# A nanobody against acylphosphatase

The starting design was a nanobody modelled against a helix and neighbouring loop and strand of an acylphosphatase from the Terrabacteria group. Structures and changes in binding were all predicted, and none was measured.

Target: MEAVHLLVSGTVQGVGYRAACRRAAESAGATGWVRNLDDGRVEAVVAGSREAVEAMVVWCHEGPRAAVVDRVEAAPLDAPPPGLADRFEVR

Starting nanobody: DVQLQESGGGLVQAGGSLRLSCAASGSIDDFNMVGWWRQAPGKEREFVARITNRGRILLADSVKGRFTISIDSAENTLALQMNRLKPEDTAVYYCFAYRGKLYWGQGTQVTVSS

Here is the predicted structure of the unmutated complex.
């Protein structure tokens, strides 16, 4: 099981990013969460198999159709954070 | 299943240029996005560039102004033009394609000498 912390910059709020992220995570079999930050970025934690985490990191560089992703910062986590739900959450 | 094959890597002096190509077994235009990641010795893979099926380009900050990504639909290839190369660009470069599933190439070595 792997986990990654993600920060996504660009035109990424108000464009359906969080809902699309959840759908992508469900399709990939990943857990975690996604939320909007006050500074306009989107923050996510993604946990799952190596393949699921890789797919989600790549997806974050695309986002939904209306998004314009300028930067993705991905940092591996030593372990999935405690308290993750069984399914991917929008926060 | 989709297969991706990189070519064009090699040894080049700092300040030089290389052009990488990635050939796909299926139509490259059928993917949501295609692009390049790289991995330097002892480091994690890092994003380099991608182009979406709508033509939207994203480059990593470290390569903006030096690298250009493009698709040649007639040749069914993805290209990465790398100019003003630095020793820090030394890595194995991997082509990727994404459409709900993520596909990787086998990698091509780029070595930039000082």
């Amino acid at each position: 099981m792997e986990a990654v912390h993600l920060l996504v910059s660009g035109t990424v709020q108000g464009v359906g990013y969080r809902a699309a992220c959840r759908r992508a995570a469900e399709s990939a079999g990943a857990t975690g969460w996604v939320r909007n930050l006050d500074d306009g970025r989107v923050e996510a934690v993604v946990a799952g198999s190596r393949e699921a985490v890789e797919a989600m990191v790549v997806w974050c560089h695309e986002g939904p159709r209306a998004a314009v992703v300028d930067r993705v910062e991905a940092a591996p986590l030593d372990a999935p954070p405690p308290g993750l739900a069984d399914r991917f959450e929008v926060r | 299943d989709v297969q991706l094959q990189e070519s064009g890597g090699g040894l080049v002096q700092a300040g030089g240029s290389l052009r990488l190509s990635c050939a796909a077994s299926g139509s490259i235009d059928d993917f949501n996005m295609v692009g390049w990641w790289r991995q330097a010795p002892g480091k994690e893979r890092e994003f380099v560039a991608r182009i979406t099926n709508r033509g939207r380009i994203l480059l990593a900050d470290s390569v903006k102004g030096r690298f250009t990504i493009s698709i040649d639909s007639a040749e069914n290839t993805l290209a990465l033009q790398m100019n003003r190369l630095k020793p820090e660009d030394t890595a194995v470069y991997y082509c990727f394609a994404y459409r709900g599933k993520l596909y990787w190439g086998q990698g091509t070595q780029v070595t930039v000498s000082s």

Numbering runs sequentially along each chain and follows no antibody scheme. The binder's Met33, Trp37, Phe96, Tyr98 and Leu102 gathered around Val58 on the target helix. Its Trp37 and Phe47 lay against target His61, whose backbone took a hydrogen bond from binder Arg50. Further along CDR2, Arg54, Arg56 and Leu58 met target Arg65, Val68 and Val69, respectively, while framework Asp61 formed a salt bridge with target Arg71.

1. R56M+Y98R was predicted to make the binder bind better. In CDR2, Met56 rested on target Val68 as arginine had. In CDR3, Arg98 traded tyrosine's contact with target Val58 and Trp59 for a salt bridge to Glu62. Elsewhere, binder Arg45 paired with target Glu54, binder Arg54 hydrogen-bonded to the Arg65 backbone, and binder Trp104 reached Val58. The new charge pairs plausibly helped, though neither substitution was tested alone. This variant became the running best.

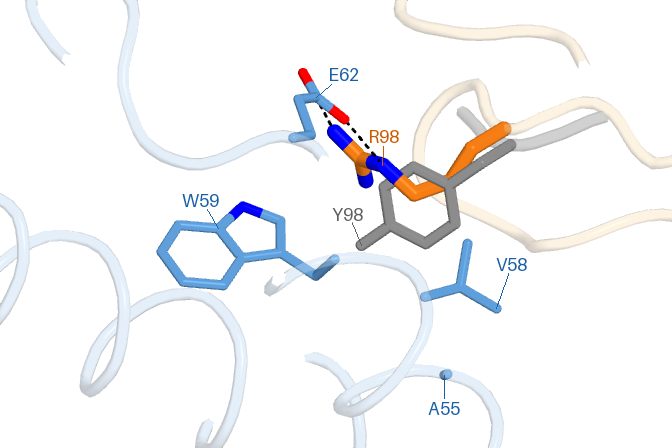
Y98R is shown near target Ala55, Val58, Trp59 and Glu62, with the old side chain gray, the new one orange and target residues blue. The close-ups each come from a single predicted structure, whose polar contacts are dashed; the discussion ignores those that don't recur across predictions.

2. N32A was likely very detrimental to binding, relative to the running best. Asn32 in CDR1 had only grazed target Glu62, yet the variant had no reliable pose. So slight a contact does not explain the loss; asparagine may have supported the loop's shape.

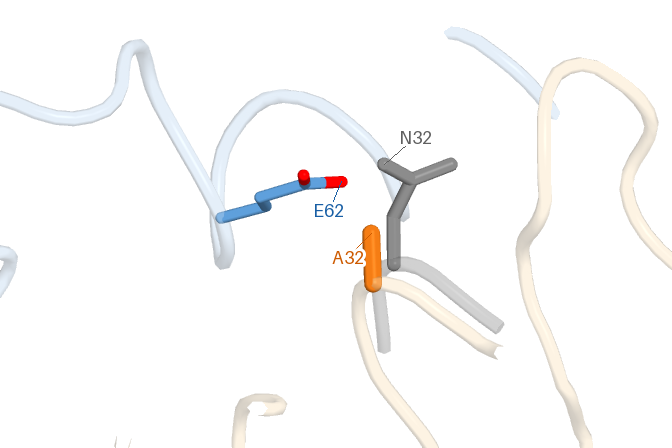
N32A is shown beside target Glu62.

3. Predicted binding after M33Q+R50H+R54Y was far worse than that of the running best. Met33 had lain against target Val58 and Glu62, while Arg50 and Arg54 had hydrogen-bonded to the backbone of His61 and Arg65. No dependable pose emerged, and no single substitution could be blamed.

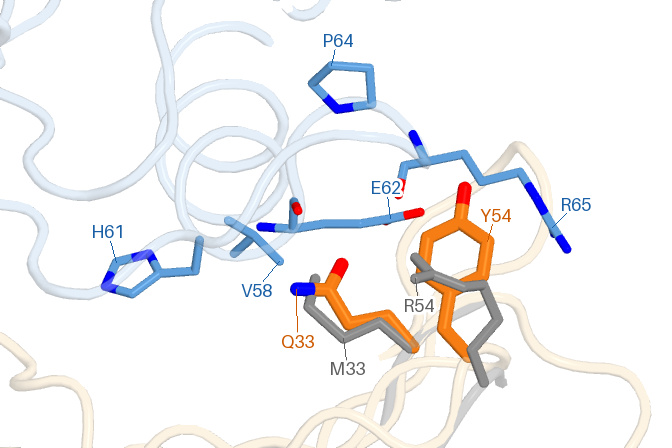
R54Y and M33Q are laid onto the earlier pose, near target Val58, His61, Glu62, Pro64 and Arg65.

4. Engineered into the running best, M33L+R50Q+F96I greatly loosened modelled binding, leaving no trustworthy pose. Met33 and Phe96 had both covered target Val58, and Arg50 had bonded to the His61 backbone. Branched replacements may have fitted the valine poorly, or the shorter glutamine may have fallen short.

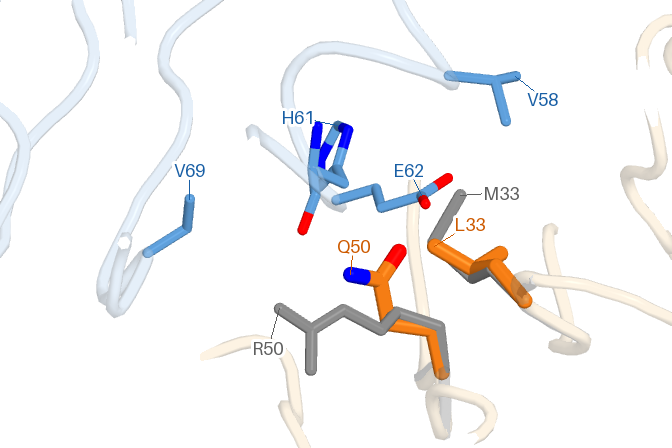
M33L and R50Q are laid onto the earlier pose, near target Val58, His61, Glu62 and Val69.

5. The M33Q+R54Y+M56R variant was predicted to bind more strongly than the running best. Gln33 added what methionine could not, hydrogen bonds to target Glu62 and the Val58 backbone. Tyr54 lay against target Arg65, giving up a backbone hydrogen bond but removing a close pairing of positive charges. The restored Arg56 left Val68 and bonded to the backbone of Arg65 and Ala67, perhaps taking over as the anchor on that loop. All three were carried forward.

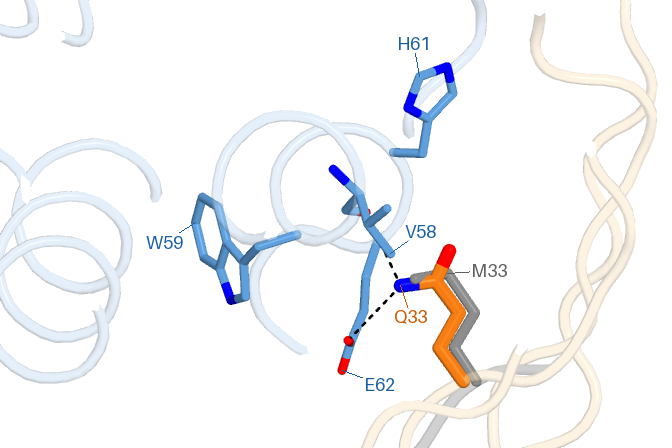
M33Q is shown among target Val58, Trp59, His61 and Glu62.

6. With R50H, the binder was expected to bind better than the running best, and the substitution was kept. His50 gave up arginine's hydrogen bond to the target His61 backbone and nestled against His61 and Glu62. Binder Thr52 gained contact with Glu62, while Gln33 lost its hydrogen bond there and settled against Val58. The compact ring apparently allowed a closer fit. This design differed from the round 3 variant only in having arginine for methionine at 56, so Arg56 mattered greatly in this setting.

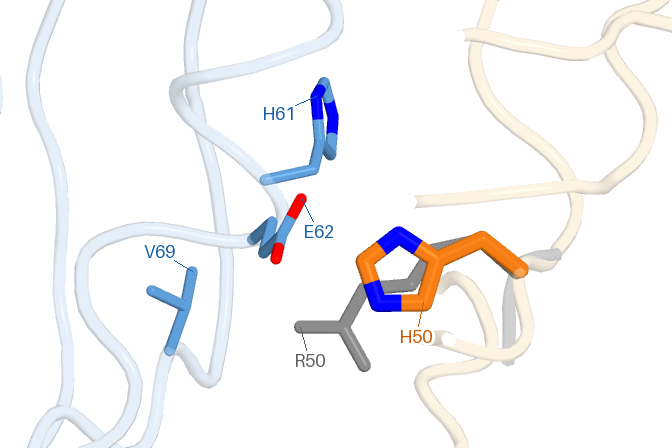
R50H is shown beside target His61, Glu62 and Val69.

7. Q33I+L102H was likely to be strongly detrimental relative to the running best. Ile33 still touched target Glu62 but lost Val58, including the backbone hydrogen bond that its side chain could not make. In CDR3, His102 kept Ala55 and Val58 but lost target Glu54, and a polar ring may suit that small hydrophobic patch less than leucine. Either change could have been responsible.

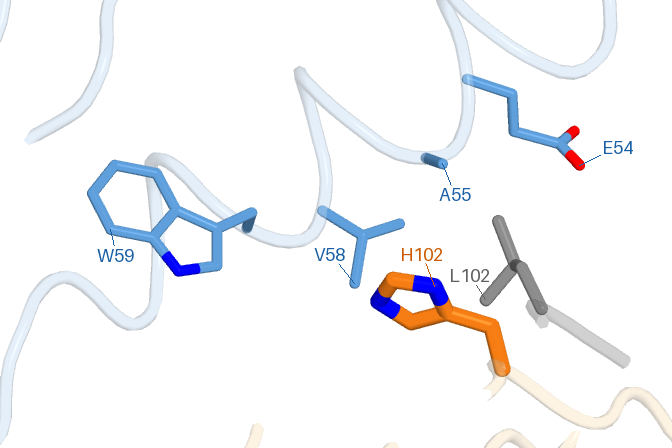
L102H is shown near target Glu54, Ala55, Val58 and Trp59.

8. Computed binding after Y54W+R56I fell far below that of the running best, and the binder found no convincing pose. Tryptophan put a larger ring where tyrosine had met target Arg65. Isoleucine could not supply Arg56's hydrogen bonds to the Arg65 and Ala67 backbone, which seemed the likelier problem given Met56's showing in round 3.

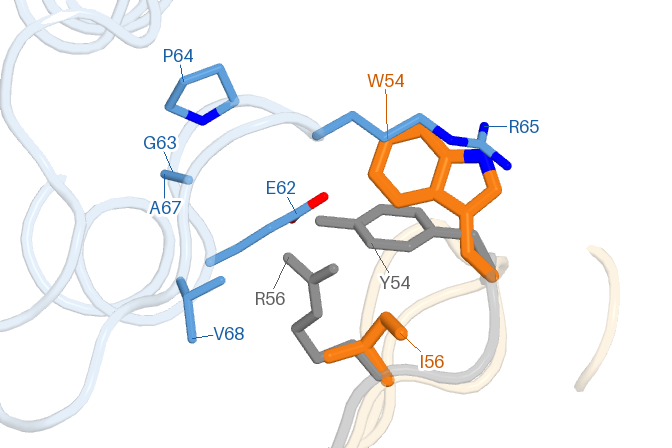
Y54W and R56I are laid onto the earlier pose, near target Glu62, Gly63, Pro64, Arg65, Ala67 and Val68.

9. Introduced into the running best, R56L sharply weakened predicted binding. This substitution alone left no credible pose. Exposed backbone carbonyls, like those of the target's Arg65 and Ala67, suit a long hydrogen-bond donor, and leucine offered neither reach nor donors. Hydrophobic Met56 had been acceptable earlier, but alongside Arg54, which then held the loop's backbone.

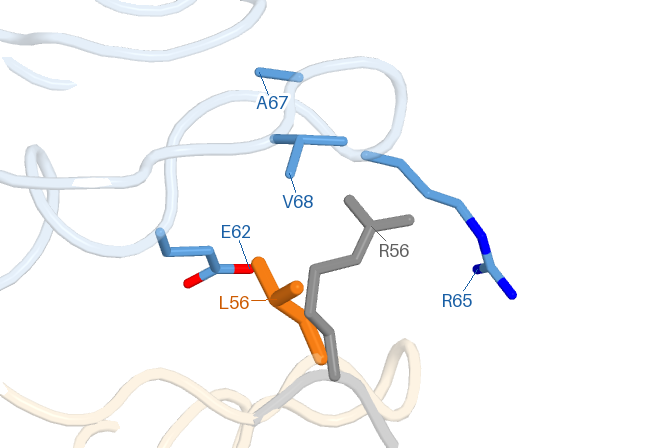
R56L is laid onto the earlier pose, near target Glu62, Arg65, Ala67 and Val68.

10. The T52N+R56S variant was modelled as binding far less strongly than the running best. Asn52 touched target Glu62 much as threonine had, but Ser56 made no lasting contact. Serine was probably too short to reach the loop backbone, suggesting that polarity alone was not enough.

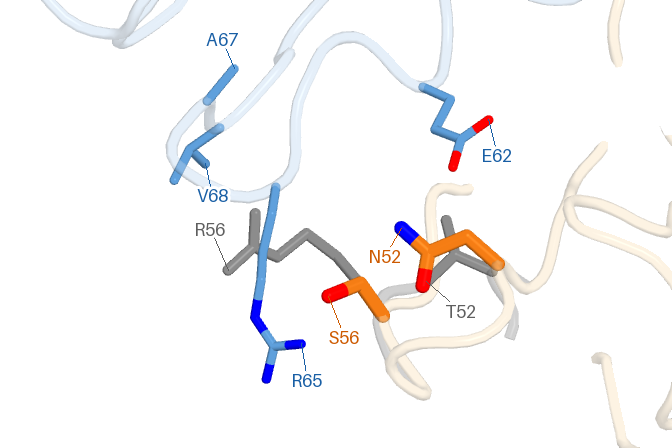
R56S and T52N are shown near target Glu62, Arg65, Ala67 and Val68.

11. With Q33I+H50R, the binder was predicted to bind far worse, and its pose shifted. Ile33 lay on target His61 and Glu62, without glutamine's bond to Val58. Arg50 now bonded to the Val69 backbone, binder Arg56 lost its bond to Arg65, and binder Trp37 left His61. Arg50 had featured in earlier running bests, so suspicion fell more on Ile33, though it was not isolated.

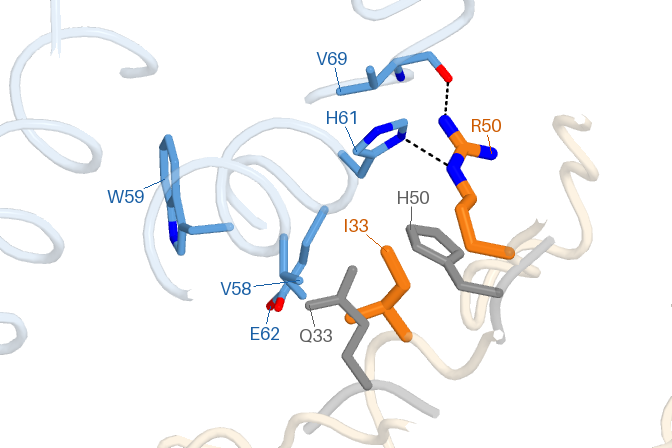
Q33I and H50R are shown near target Val58, Trp59, His61, Glu62 and Val69.

12. R98I was likely very harmful to binding, compared with the running best. It removed the salt bridge to target Glu62, and no reliable pose remained. A short, branched hydrocarbon presumably could neither engage the carboxylate nor cover the helix as the original tyrosine had.

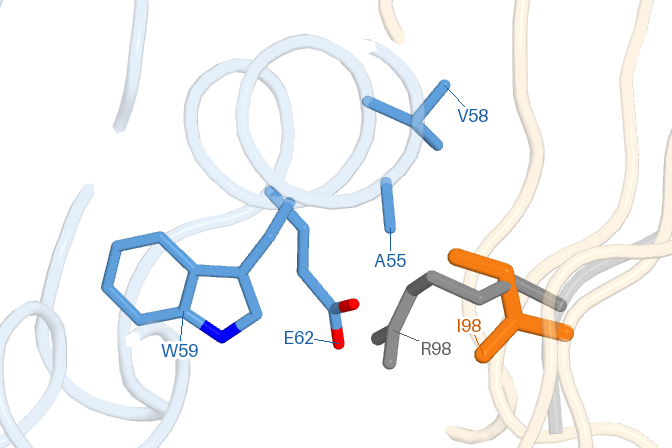
R98I is shown near target Ala55, Val58, Trp59 and Glu62.

13. Binding after Q33E+Y54K+L102P was predicted to be far poorer than that of the running best, with no settled pose. Each change carried a plausible cost. Glu33 brought negative charge near target Glu62, Lys54 brought positive charge near Arg65, and Pro102 removed leucine's cover of Ala55 and Val58 while constraining the CDR3 backbone.

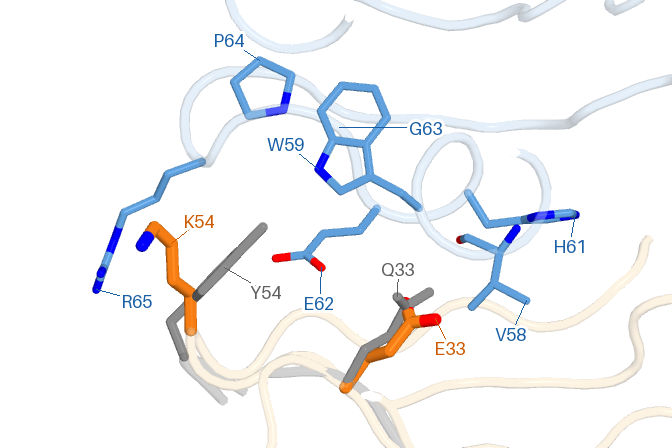
Q33E and Y54K are laid onto the earlier pose, near target Val58, Trp59, His61, Glu62, Gly63, Pro64 and Arg65.

14. Built into the running best, Q33H+H50S+R98M greatly loosened computed binding. His33 touched target Val58, His61 and Glu62 but lacked glutamine's backbone hydrogen bond. The small Ser50 lost steady contact with the target, and Met98 exchanged the Glu62 salt bridge for Ala55, Val58 and Trp59. The added nonpolar contact apparently could not offset the combined losses.

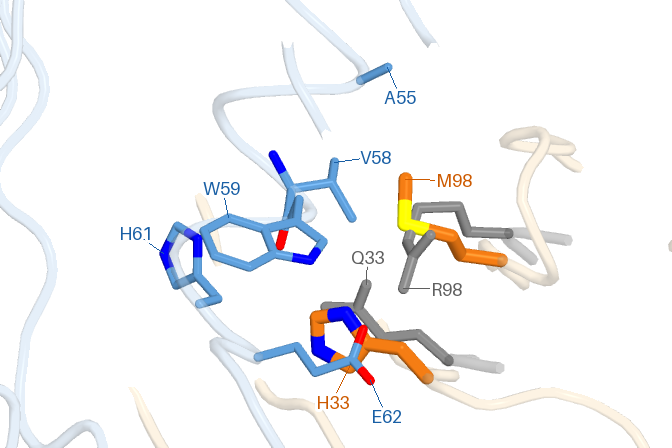
Q33H and R98M are shown near target Ala55, Val58, Trp59, His61 and Glu62.

15. The Q33T+H50K+L102M variant was expected to bind much more weakly than the running best. Thr33 hydrogen-bonded to target Glu62, and Lys50 formed a salt bridge with it and bonded to the His61 backbone. However, the pose moved: positions 33 and 102 both left Val58, binder Tyr54 left Arg65, and binder Glu44 approached the like-charged target Glu2. Attractive new polar contacts seemingly came at the expense of the overall fit.

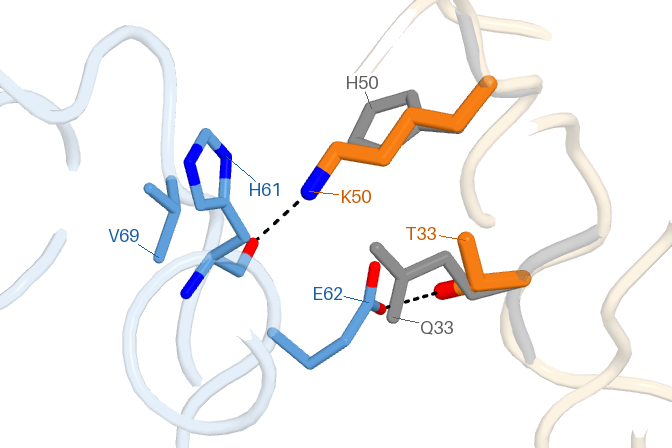
Q33T and H50K are shown near target His61, Glu62 and Val69, with the old binder laid onto the new pose.

16. With N32D+H50R+R98Y, the binder was predicted to bind about as well as the running best, which was retained. Asp32 grazed target Glu62 as asparagine had, and Arg50 regained its bond to the His61 backbone. Tyr98 gave up the salt bridge and spread over Ala55, Val58 and Trp59. The salt bridge was therefore dispensable in this combination, perhaps because a broad aromatic ring compensated.

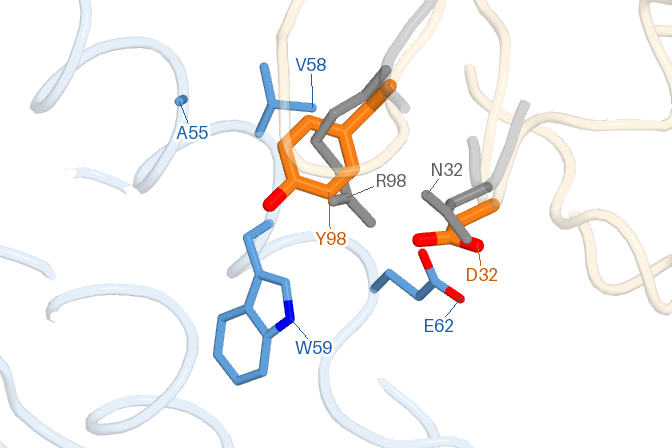
R98Y and N32D are shown near target Ala55, Val58, Trp59 and Glu62.

17. R98L was likely highly detrimental to binding, relative to the running best. Leu98 touched target Val58 and Trp59 but lost the Glu62 salt bridge, and a regained hydrogen bond from binder Gln33 to Glu62 did not compensate. Like isoleucine, leucine offered neither arginine's charge nor tyrosine's broad face, which may explain why both fared poorly.

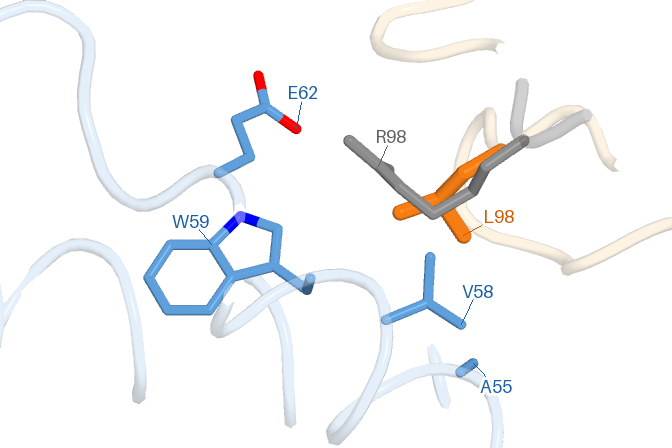
R98L is shown near target Ala55, Val58, Trp59 and Glu62.

The best design overall came from round 6 and carried M33Q+R50H+R54Y+Y98R. It had a confidently modelled interface and was predicted to bind far better than the start.

Final nanobody: DVQLQESGGGLVQAGGSLRLSCAASGSIDDFNQVGWWRQAPGKEREFVAHITNYGRILLADSVKGRFTISIDSAENTLALQMNRLKPEDTAVYYCFARRGKLYWGQGTQVTVSS

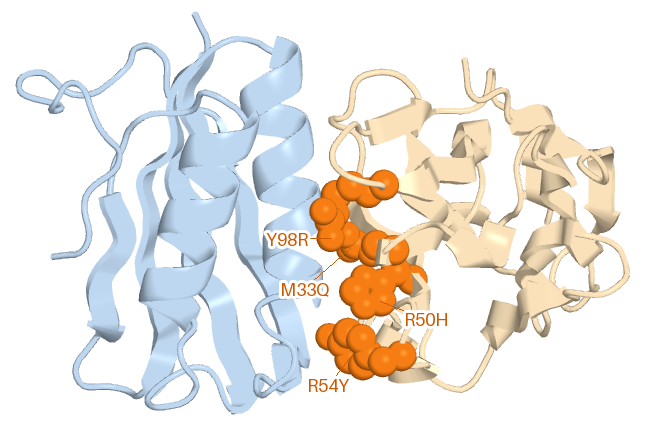
The final complex is shown with the target pale blue, the binder pale orange and the side chains that differ from the start as orange spheres.

The predictions favored a hydrophobic cover over target Val58 and His61, supplied by binder Trp37, Phe47, Phe96, Leu102 and Trp104, with well-placed polar groups around it. The clearest preference was for Arg56, long enough to hydrogen-bond to the backbone of target Arg65 and Ala67. At binder position 50, a compact histidine against His61 and Glu62 outperformed arginine. Position 98 favored arginine paired with Glu62, although tyrosine served in one combination. Gln33 at the Val58 backbone and Tyr54 against Arg65 belonged to the best design, but were never tested singly.

The predictions argued against aliphatic side chains at 98, hydrophobic or short ones at 56 once Arg54 was gone, and alanine at 32. More tentatively, they disfavored like charges near target Glu62 or Arg65, and new polar contacts gained by pulling the binder away from Val58.